A phenylalanine on a helix of the target, a DUF6508 domain-containing protein from Pseudomonas akapageensis, lies where both chains of an antibody Fv meet it. Around this ring are other nonpolar side chains, with charged residues farther out. All structures and binding effects described here are computed predictions, plausible but unmeasured.

Target: MEKLPPLSDQALGYVLQFAPSAALLKQLGEDSPQWEEAMMVFQRVLYATRFMAPFDWMKAFSGSKRAEMEDASLLDTADIEQVRRLLIAHVRADRFCPGHLSSIIRDGYLDRALDRLRVLSVAP

Starting Fv: VH: EVQLVESGGGLVQPGGSLRLSCAASGFTSKYSQTHWVRQAPGKGLEWVASIGLRVGVASYADSVKGRFTISADTSKNTAYLQMNSLRAEDTAVYYCARSFFAYLEYWGQGTLVTVSS VL: DIQMTQSPSSLSASVGDRVTITCRASQSIFPVVAWYQQKPGKAPKLLIYSNDILYSGVPSRFSGSRSGTDFTLTISSLQPEDFATYYCQQSDYGIITFGQGTKVEIK

The predicted pose of the binder on its target:
């Protein structure tokens, strides 16, 4: 699997700061202009920090690896690079499936991924 | 194995309405979308509408916006296409298909809709 | 609106021939194309997804490639069961576009 370009601690910090939560979605409502703005800001942060990086996500999660995008429990043991690949895949999938990213936020998937990233980034 | 069965096609007059169903059985992906794709006699494939089964967000081709409504009932693993204000150019075989994101993995056998006086 | 233009619109070929079908996007798209085969009276079947990945059960004589906005389906040695119509397909923000089709006929 192709390695992603390195991500600075500062870049990761911005991603964690601007990532919307399931709680925020519940507070604002999925159809609200405020939610649309939060999603737009988050995606802009992902690209500006270079969290988004080139890799062939459809090939990476094809065949038997398709389940890796679907099973949120796999996040709990993933390393930083795997969590990042999964998040990139879901962000890009939204382009094909309107409402996809909001749906995985509502389901708690993003919260779980960010919790994993926080655990991995806190280690001295 | 995923199987898709369309139903509800038939003969209808211009301006009329018809409701198509796409019943699915077998294993399905959490992120699956259902699509309706039509094919006029002797013509190519034309996408009509899509809906995410769990998300519920729909997309439509410009040619059917405002006239067709796609919906889903996840408890029955079934999608529907409500077609209103039908025109002669809507005459086609209507296929339902299931996708994993960008590609249409499973297809039904199609149901014929004929719009004619 | 993205248009997918296939060429040729039809071709005649013999069993054993190498066949190449090209699909061109009218503008820059996300570089993911799928290819489908359809026989008369039948539903389409997925052949290739993500430009070059063979779907399960598809013979290895089928291959796909991309160069910029040009996408290619190749059949290395045409078989009797390959006489069919082929479609390319792209998806962008929930909007799906098919090419107009390429009919492969027996010479």
């Amino acid at each position: 699997m192709e390695k992603l370009p390195p991500l600075s601690d500062q870049a990761l910090g911005y991603v964690l700061q601007f990532a919307p939560s399931a709680a925020l979605l519940k507070q604002l409502g999925e159809d609200s202009p405020q939610w649309e703005e939060a999603m737009m800001v988050f995606q802009r942060v992902l690209y500006a920090t270079r969290f988004m990086a080139p890799f062939d996500w459809m090939k990476a999660f094809s065949g038997s690896k398709r389940a890796e995008m679907e099973d949120a429990s796999l996040l709990d043991t993933a390393d930083i690079e795997q969590v990042r690949r999964l998040l990139i895949a879901h962000v890009r999938a939204d382009r094909f499936c309107p409402g996809h990213l909001s749906s995985i936020i509502r389901d708690g998937y993003l919260d779980r991924a960010l919790d994993r990233l926080r655990v991995l980034s806190v280690a001295p | 194995e995923v199987q898709l069965v369309e139903s509800g096609g038939g003969l209808v007059q211009p301006g009329g309405s018809l409701r198509l169903s796409c019943a699915a059985s077998g294993f399905t992906s959490k992120y699956s979308q259902t699509h309706w794709v039509r094919q006029a006699p002797g013509k190519g494939l034309e996408w009509v509408a899509s809906i995410g089964l769990r998300v519920g967000v729909a997309s439509y081709a410009d040619s059917v916006k405002g006239r067709f409504t796609i919906s889903a009932d996840t408890s029955k693993n079934t999608a529907y296409l409500q077609m209103n204000s039908l025109r002669a150019e809507d005459t086609a075989v209507y296929y339902c298909a299931r996708s994993f994101f960008a590609y249409l993995e499973y297809w039904g056998q199609g149901t014929l809709v004929t719009v004619s006086s | 609106d993205i248009q997918m233009t296939q060429s040729p619109s039809s071709l005649s070929a013999s069993v054993g021939d190498r066949v190449t079908i090209t699909c061109r996007a009218s503008q820059s798209i996300f570089p993911v194309v799928a290819w489908y085969q359809q026989k008369p009276g039948k539903a389409p079947k997925l052949l290739i997804y993500s430009n070059d990945i063979l779907y399960s059960g598809v013979p290895s004589r089928f291959s796909g490639s991309r160069s910029g906005t040009d996408f290619t389906l190749t059949i290395s040695s045409l078989q009797p069961e390959d006489f069919a119509t082929y479609y390319c397909q792209q998806s962008d923000y929930g909007i799906i576009t098919f090419g107009q089709g390429t009919k492969v006929e027996i010479k």

Binder residues are marked HC (heavy chain) or LC (light chain) and numbered sequentially along each chain. Unmarked residues are the target's, and the phenylalanine is Phe96. Each mutant is compared with the parent sequence, the best design so far.

LC G94V lowers computed binding. In CDR-L3, LC Gly94 forms a backbone hydrogen bond with Arg95, which valine trades for contact with Pro98. CDR-L1 also loses its contacts with Arg92 and, through LC Val32, with Phe96. The loop may need glycine's conformational freedom.

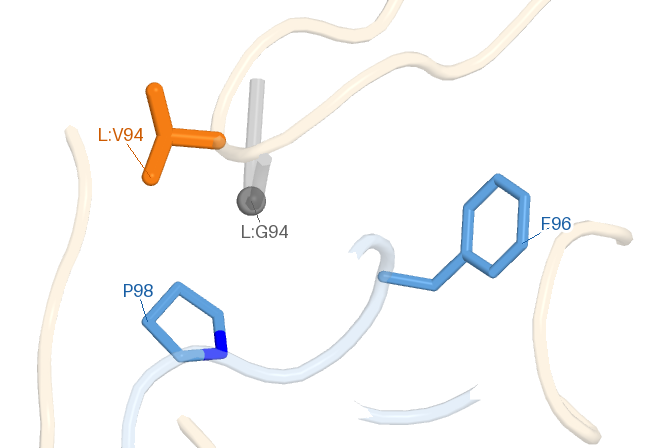
LC G94V near Phe96 and Pro98, with the old side chain in gray, the new one in orange and target residues in blue. In every panel, a dashed line is a polar contact in that particular model; the text goes by what most predictions agree on, which may be fewer bonds.

With HC F101K, computed binding falls sharply. HC Phe101, in CDR-H3, nestles among Trp57, Met69, Ala93, Cys97 and His100, while the lysine mutant cannot be placed reliably. Burying a charge in this largely nonpolar pocket is probably costly.

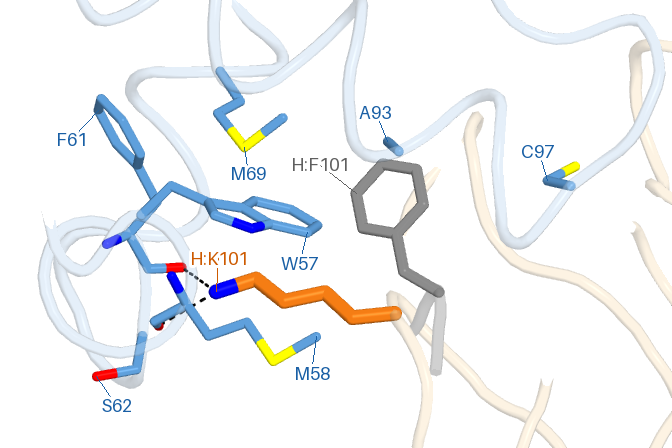
HC F101K among Trp57, Met69, Ala93 and Cys97.

LC D52F sends computed binding far down. The CDR-L2 aspartate forms a salt bridge with Lys59, which phenylalanine cannot do. Lost charge pairing is a possible cause, but the mutant's binding geometry is too uncertain to tell.

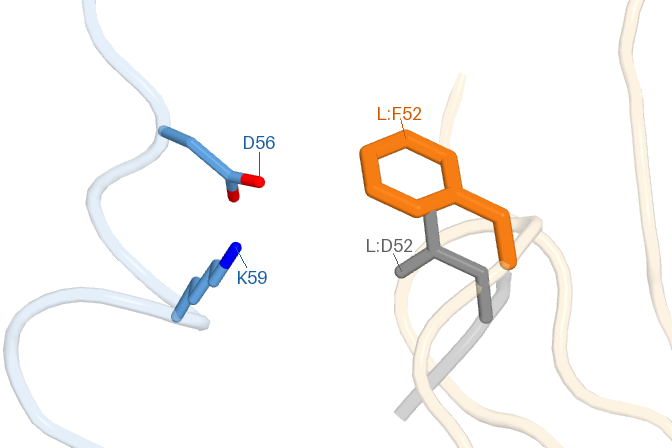
LC D52F beside Asp56 and Lys59.

Computed binding goes up with HC F100Y + LC S91I. In CDR-H3, tyrosine keeps the old ring's contact with Arg66 and adds a hydrogen bond to the Phe61 backbone. In CDR-L3, isoleucine touches Phe96 as serine does, but offers more nonpolar surface. Either substitution could be responsible, and both enter the parent sequence.

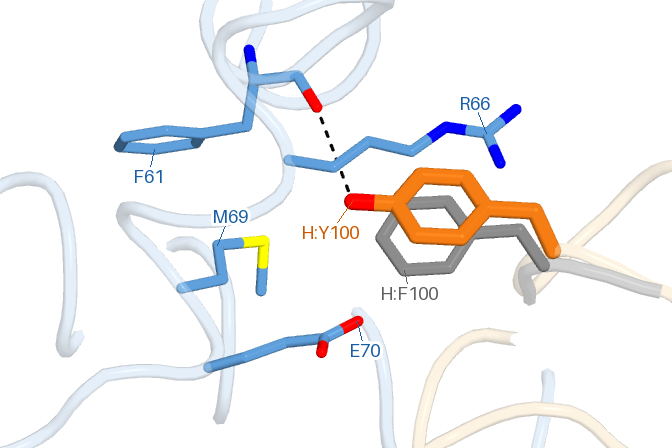
HC F100Y near Phe61, Arg66 and Glu70.

HC Y100L brings a large drop in computed binding. Leucine still touches Arg66, but the bond to Phe61 disappears and neighboring HC Phe101 loses contact with Cys97. A flat ring with a hydroxyl seems to suit this spot better than a branched hydrocarbon.

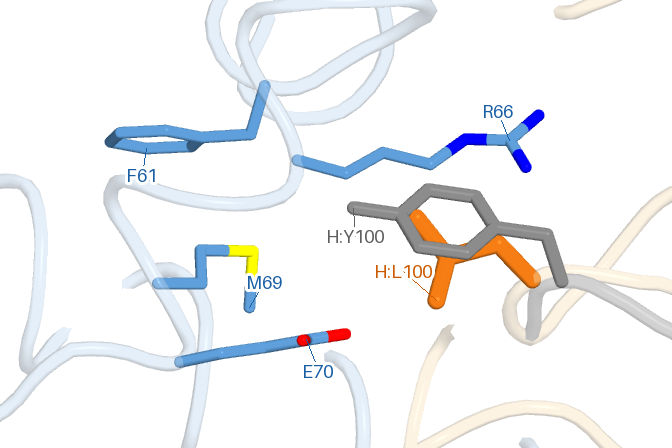
HC Y100L near Phe61, Arg66 and Met69.

For HC Y31H + HC R54I, computed binding goes down. In CDR-H1, HC Tyr31 lies against Glu70, His90 and His100, and the smaller histidine no longer reaches His90. In CDR-H2, isoleucine gives up the arginine's salt bridge with Asp107 and makes no lasting contact. The two losses cannot be weighed separately.

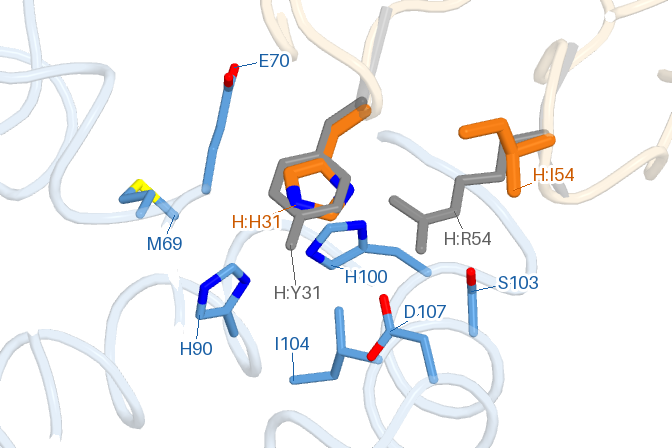
HC Y31H + HC R54I with Glu70, His90, His100 and Asp107.

LC Y93G leaves computed binding about level. The tyrosine's packing against Arg95 goes, but the backbone hydrogen bond to that residue survives. This CDR-L3 position apparently contributes mainly through its backbone. The parent sequence keeps tyrosine.

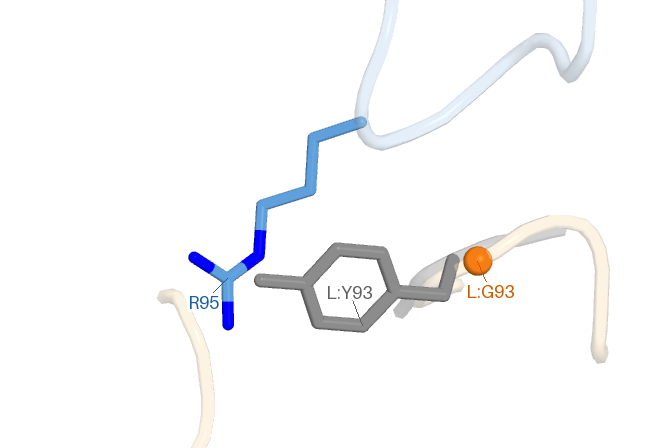
LC Y93G beside Arg95.

Computed binding drops steeply with HC F101L + LC G94R. Of the pocket contacts, leucine keeps only Trp57. Arginine rests on Pro98, where glycine only grazes the target. The Fv shifts, HC Tyr100 gains a bond to the Arg66 backbone, and HC Ala102 leaves Met58. An underfilled pocket and a crowded CDR-L3 could each contribute.

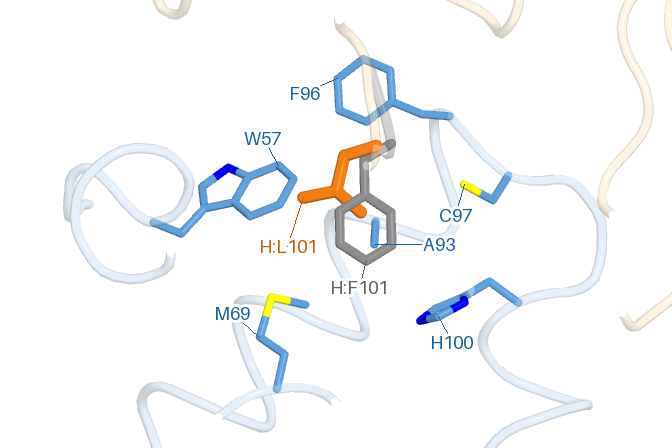
HC F101L among Trp57, Met69, Ala93, Cys97 and His100.

HC Q33K makes no real difference to computed binding. Both long side chains touch Cys97 from CDR-H1, and the new charge finds no partner. LC Gly94 gains a backbone bond with Phe96, while HC Phe101 loses Cys97. Glutamine stays.

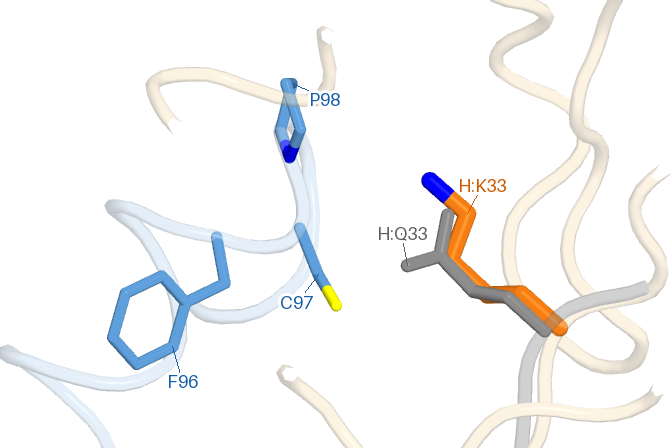
HC Q33K near Phe96, Cys97 and Pro98.

HC V55R takes computed binding down. The CDR-H2 valine sits against Gly99, whereas arginine reaches out to Ser103 and forms a salt bridge with Glu30. It also comes close to Arg106, and that repulsion, along with the lost Gly99 contact, may outweigh the new bridge.

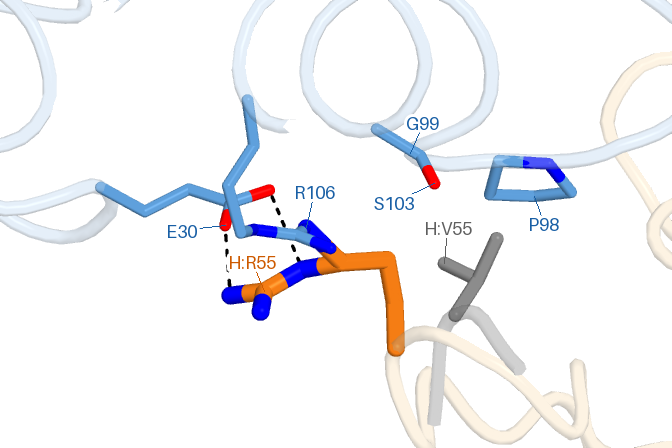
HC V55R with Glu30, Gly99, Ser103 and Arg106.

With HC S29E, computed binding rises. The CDR-H1 serine hydrogen-bonds to Glu70, while glutamate forms a salt bridge with Arg66. New hydrogen bonds also link the HC Lys30 backbone and HC Tyr100 to Glu70, and HC Tyr31 to Asp107. The charge pair may settle the loop into a better fit. This mutant becomes the parent sequence.

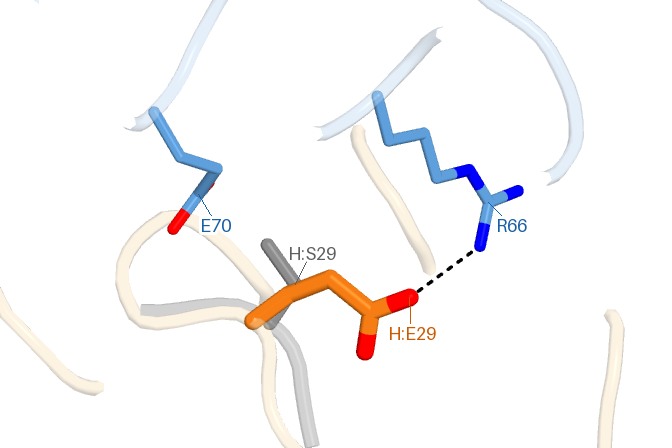
HC S29E beside Arg66 and Glu70.

HC V55S raises computed binding. Serine keeps valine's contact with Gly99, while HC Arg54 gains contact with Ser103 and LC Gly94 a backbone bond with Phe96. Given the arginine result, a small side chain may let CDR-H2 lie more comfortably against this target loop. The serine is carried forward.

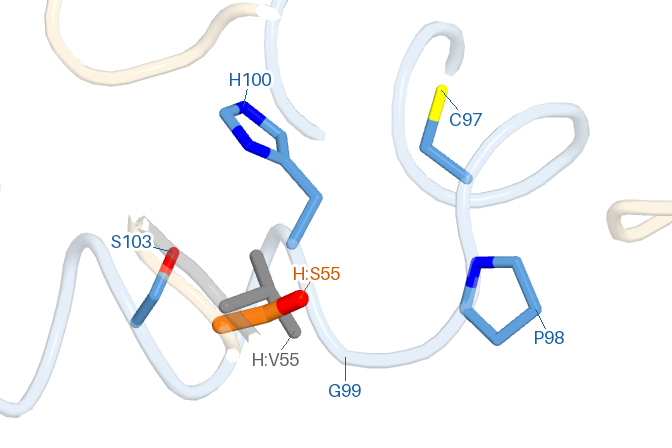
HC V55S near Pro98, Gly99 and Ser103.

After HC Y31W, computed binding goes down a long way. Tryptophan still touches Glu70, His100 and Ile104 and adds Ser103, but the hydrogen bonds to Asp107 and Glu70 vanish. HC Glu29 and HC Lys30 lose contacts too, and new backbone-mediated bonds from CDR-H2 do not compensate. The larger ring probably displaces CDR-H1.

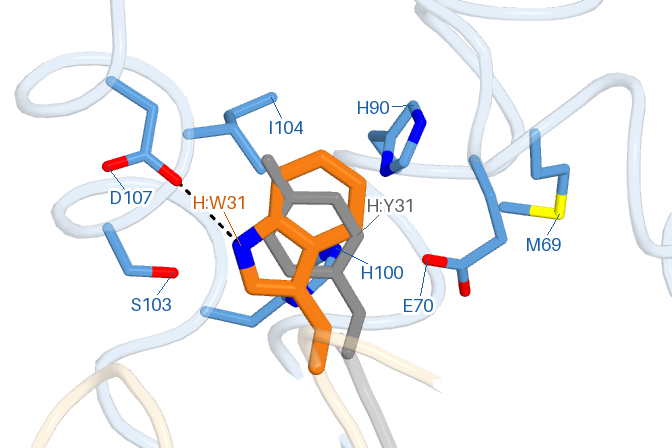
HC Y31W among Glu70, His100, Ile104 and Asp107.

HC Y31K + HC Y100F cuts computed binding heavily. Lysine touches only Glu70, abandoning His100, Ile104 and Asp107. Phenylalanine stays on Arg66 but has no hydroxyl for Glu70, and the packing of HC Glu29 against Arg66 is lost. The polar network thins, though neither substitution can be blamed alone.

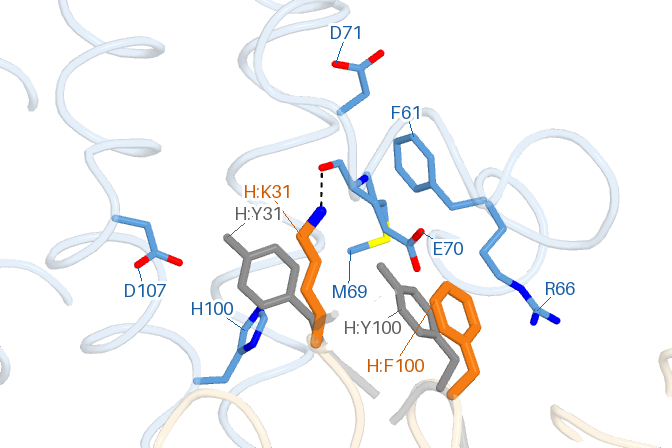
HC Y31K + HC Y100F with Arg66, Glu70, His100 and Asp107.

Computed binding holds steady with HC A102V. Alanine and valine both touch Met58 and Phe96 from CDR-H3, so the extra bulk appears to fit without helping. Alanine is retained.

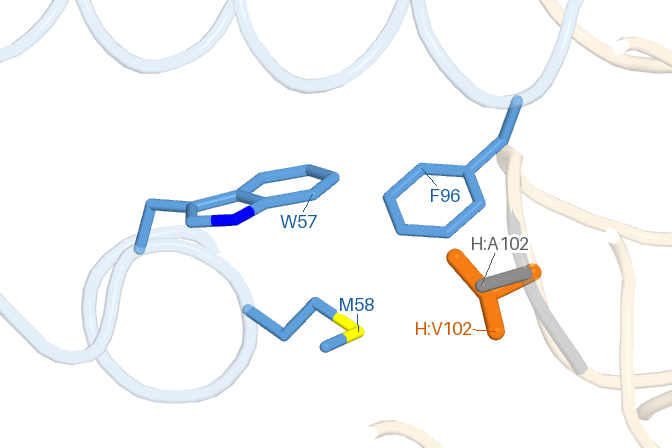
HC A102V near Trp57, Met58 and Phe96.

LC D92E leaves computed binding essentially unchanged. The CDR-L3 aspartate forms a salt bridge with Arg95, which the longer glutamate hardly reaches. The contacts do not explain why this loss costs so little, and the parent sequence keeps aspartate.

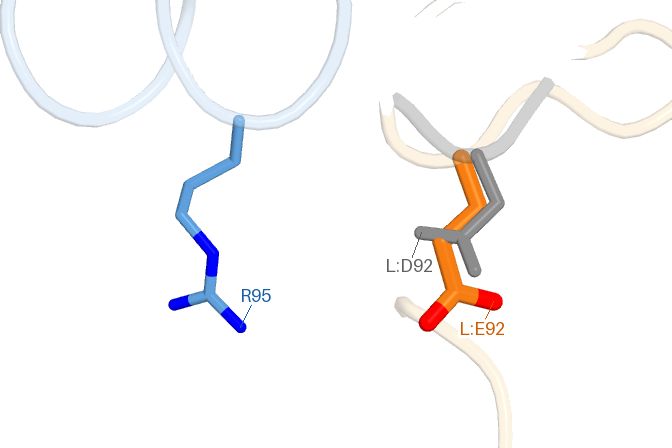
LC D92E beside Arg95.

The best design overall carries HC S29E + HC V55S + HC F100Y + LC S91I. Its computed binding is far above that of the starting Fv, and its interface is modelled with confidence.

Final Fv: VH: EVQLVESGGGLVQPGGSLRLSCAASGFTEKYSQTHWVRQAPGKGLEWVASIGLRSGVASYADSVKGRFTISADTSKNTAYLQMNSLRAEDTAVYYCARSYFAYLEYWGQGTLVTVSS VL: DIQMTQSPSSLSASVGDRVTITCRASQSIFPVVAWYQQKPGKAPKLLIYSNDILYSGVPSRFSGSRSGTDFTLTISSLQPEDFATYYCQQIDYGIITFGQGTKVEIK

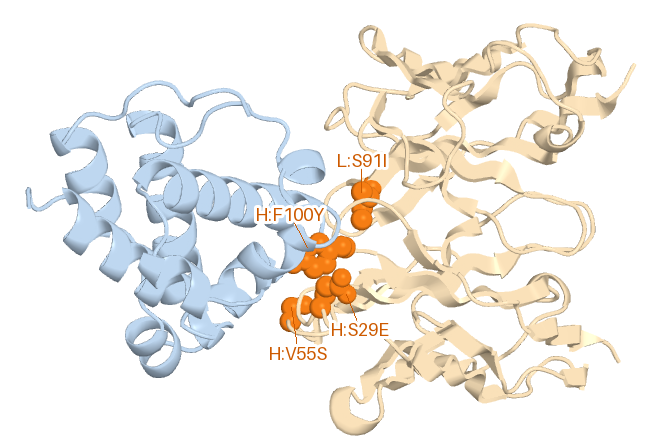
The final complex, with the target in pale blue, the binder in pale orange and the side chains that differ from the start as orange spheres.

For this target, the predictions favor a nonpolar center: HC Phe101 fills the pocket lined by Trp57, Met69 and Ala93, while HC Ala102, LC Val32 and LC Ile91 cover Phe96. Beside it they favor a polar network, with HC Glu29 paired to Arg66, HC Tyr100 bonded to Glu70, and HC Tyr31 spanning Glu70 to Asp107, which also pairs with HC Arg54. Small residues suit HC 55 and LC 94, next to the loop carrying Pro98 and Gly99. Aspartate is the safer choice at LC 52, although its bridge to Lys59 is absent from the final model.

HC 33, HC 102, LC 92 and LC 93 tolerate the substitutions tried. The predictions argue against a charge in the HC 101 pocket, leucine at HC 100, tryptophan at HC 31, phenylalanine at LC 52, valine at LC 94, and a positive side chain reaching toward Arg106.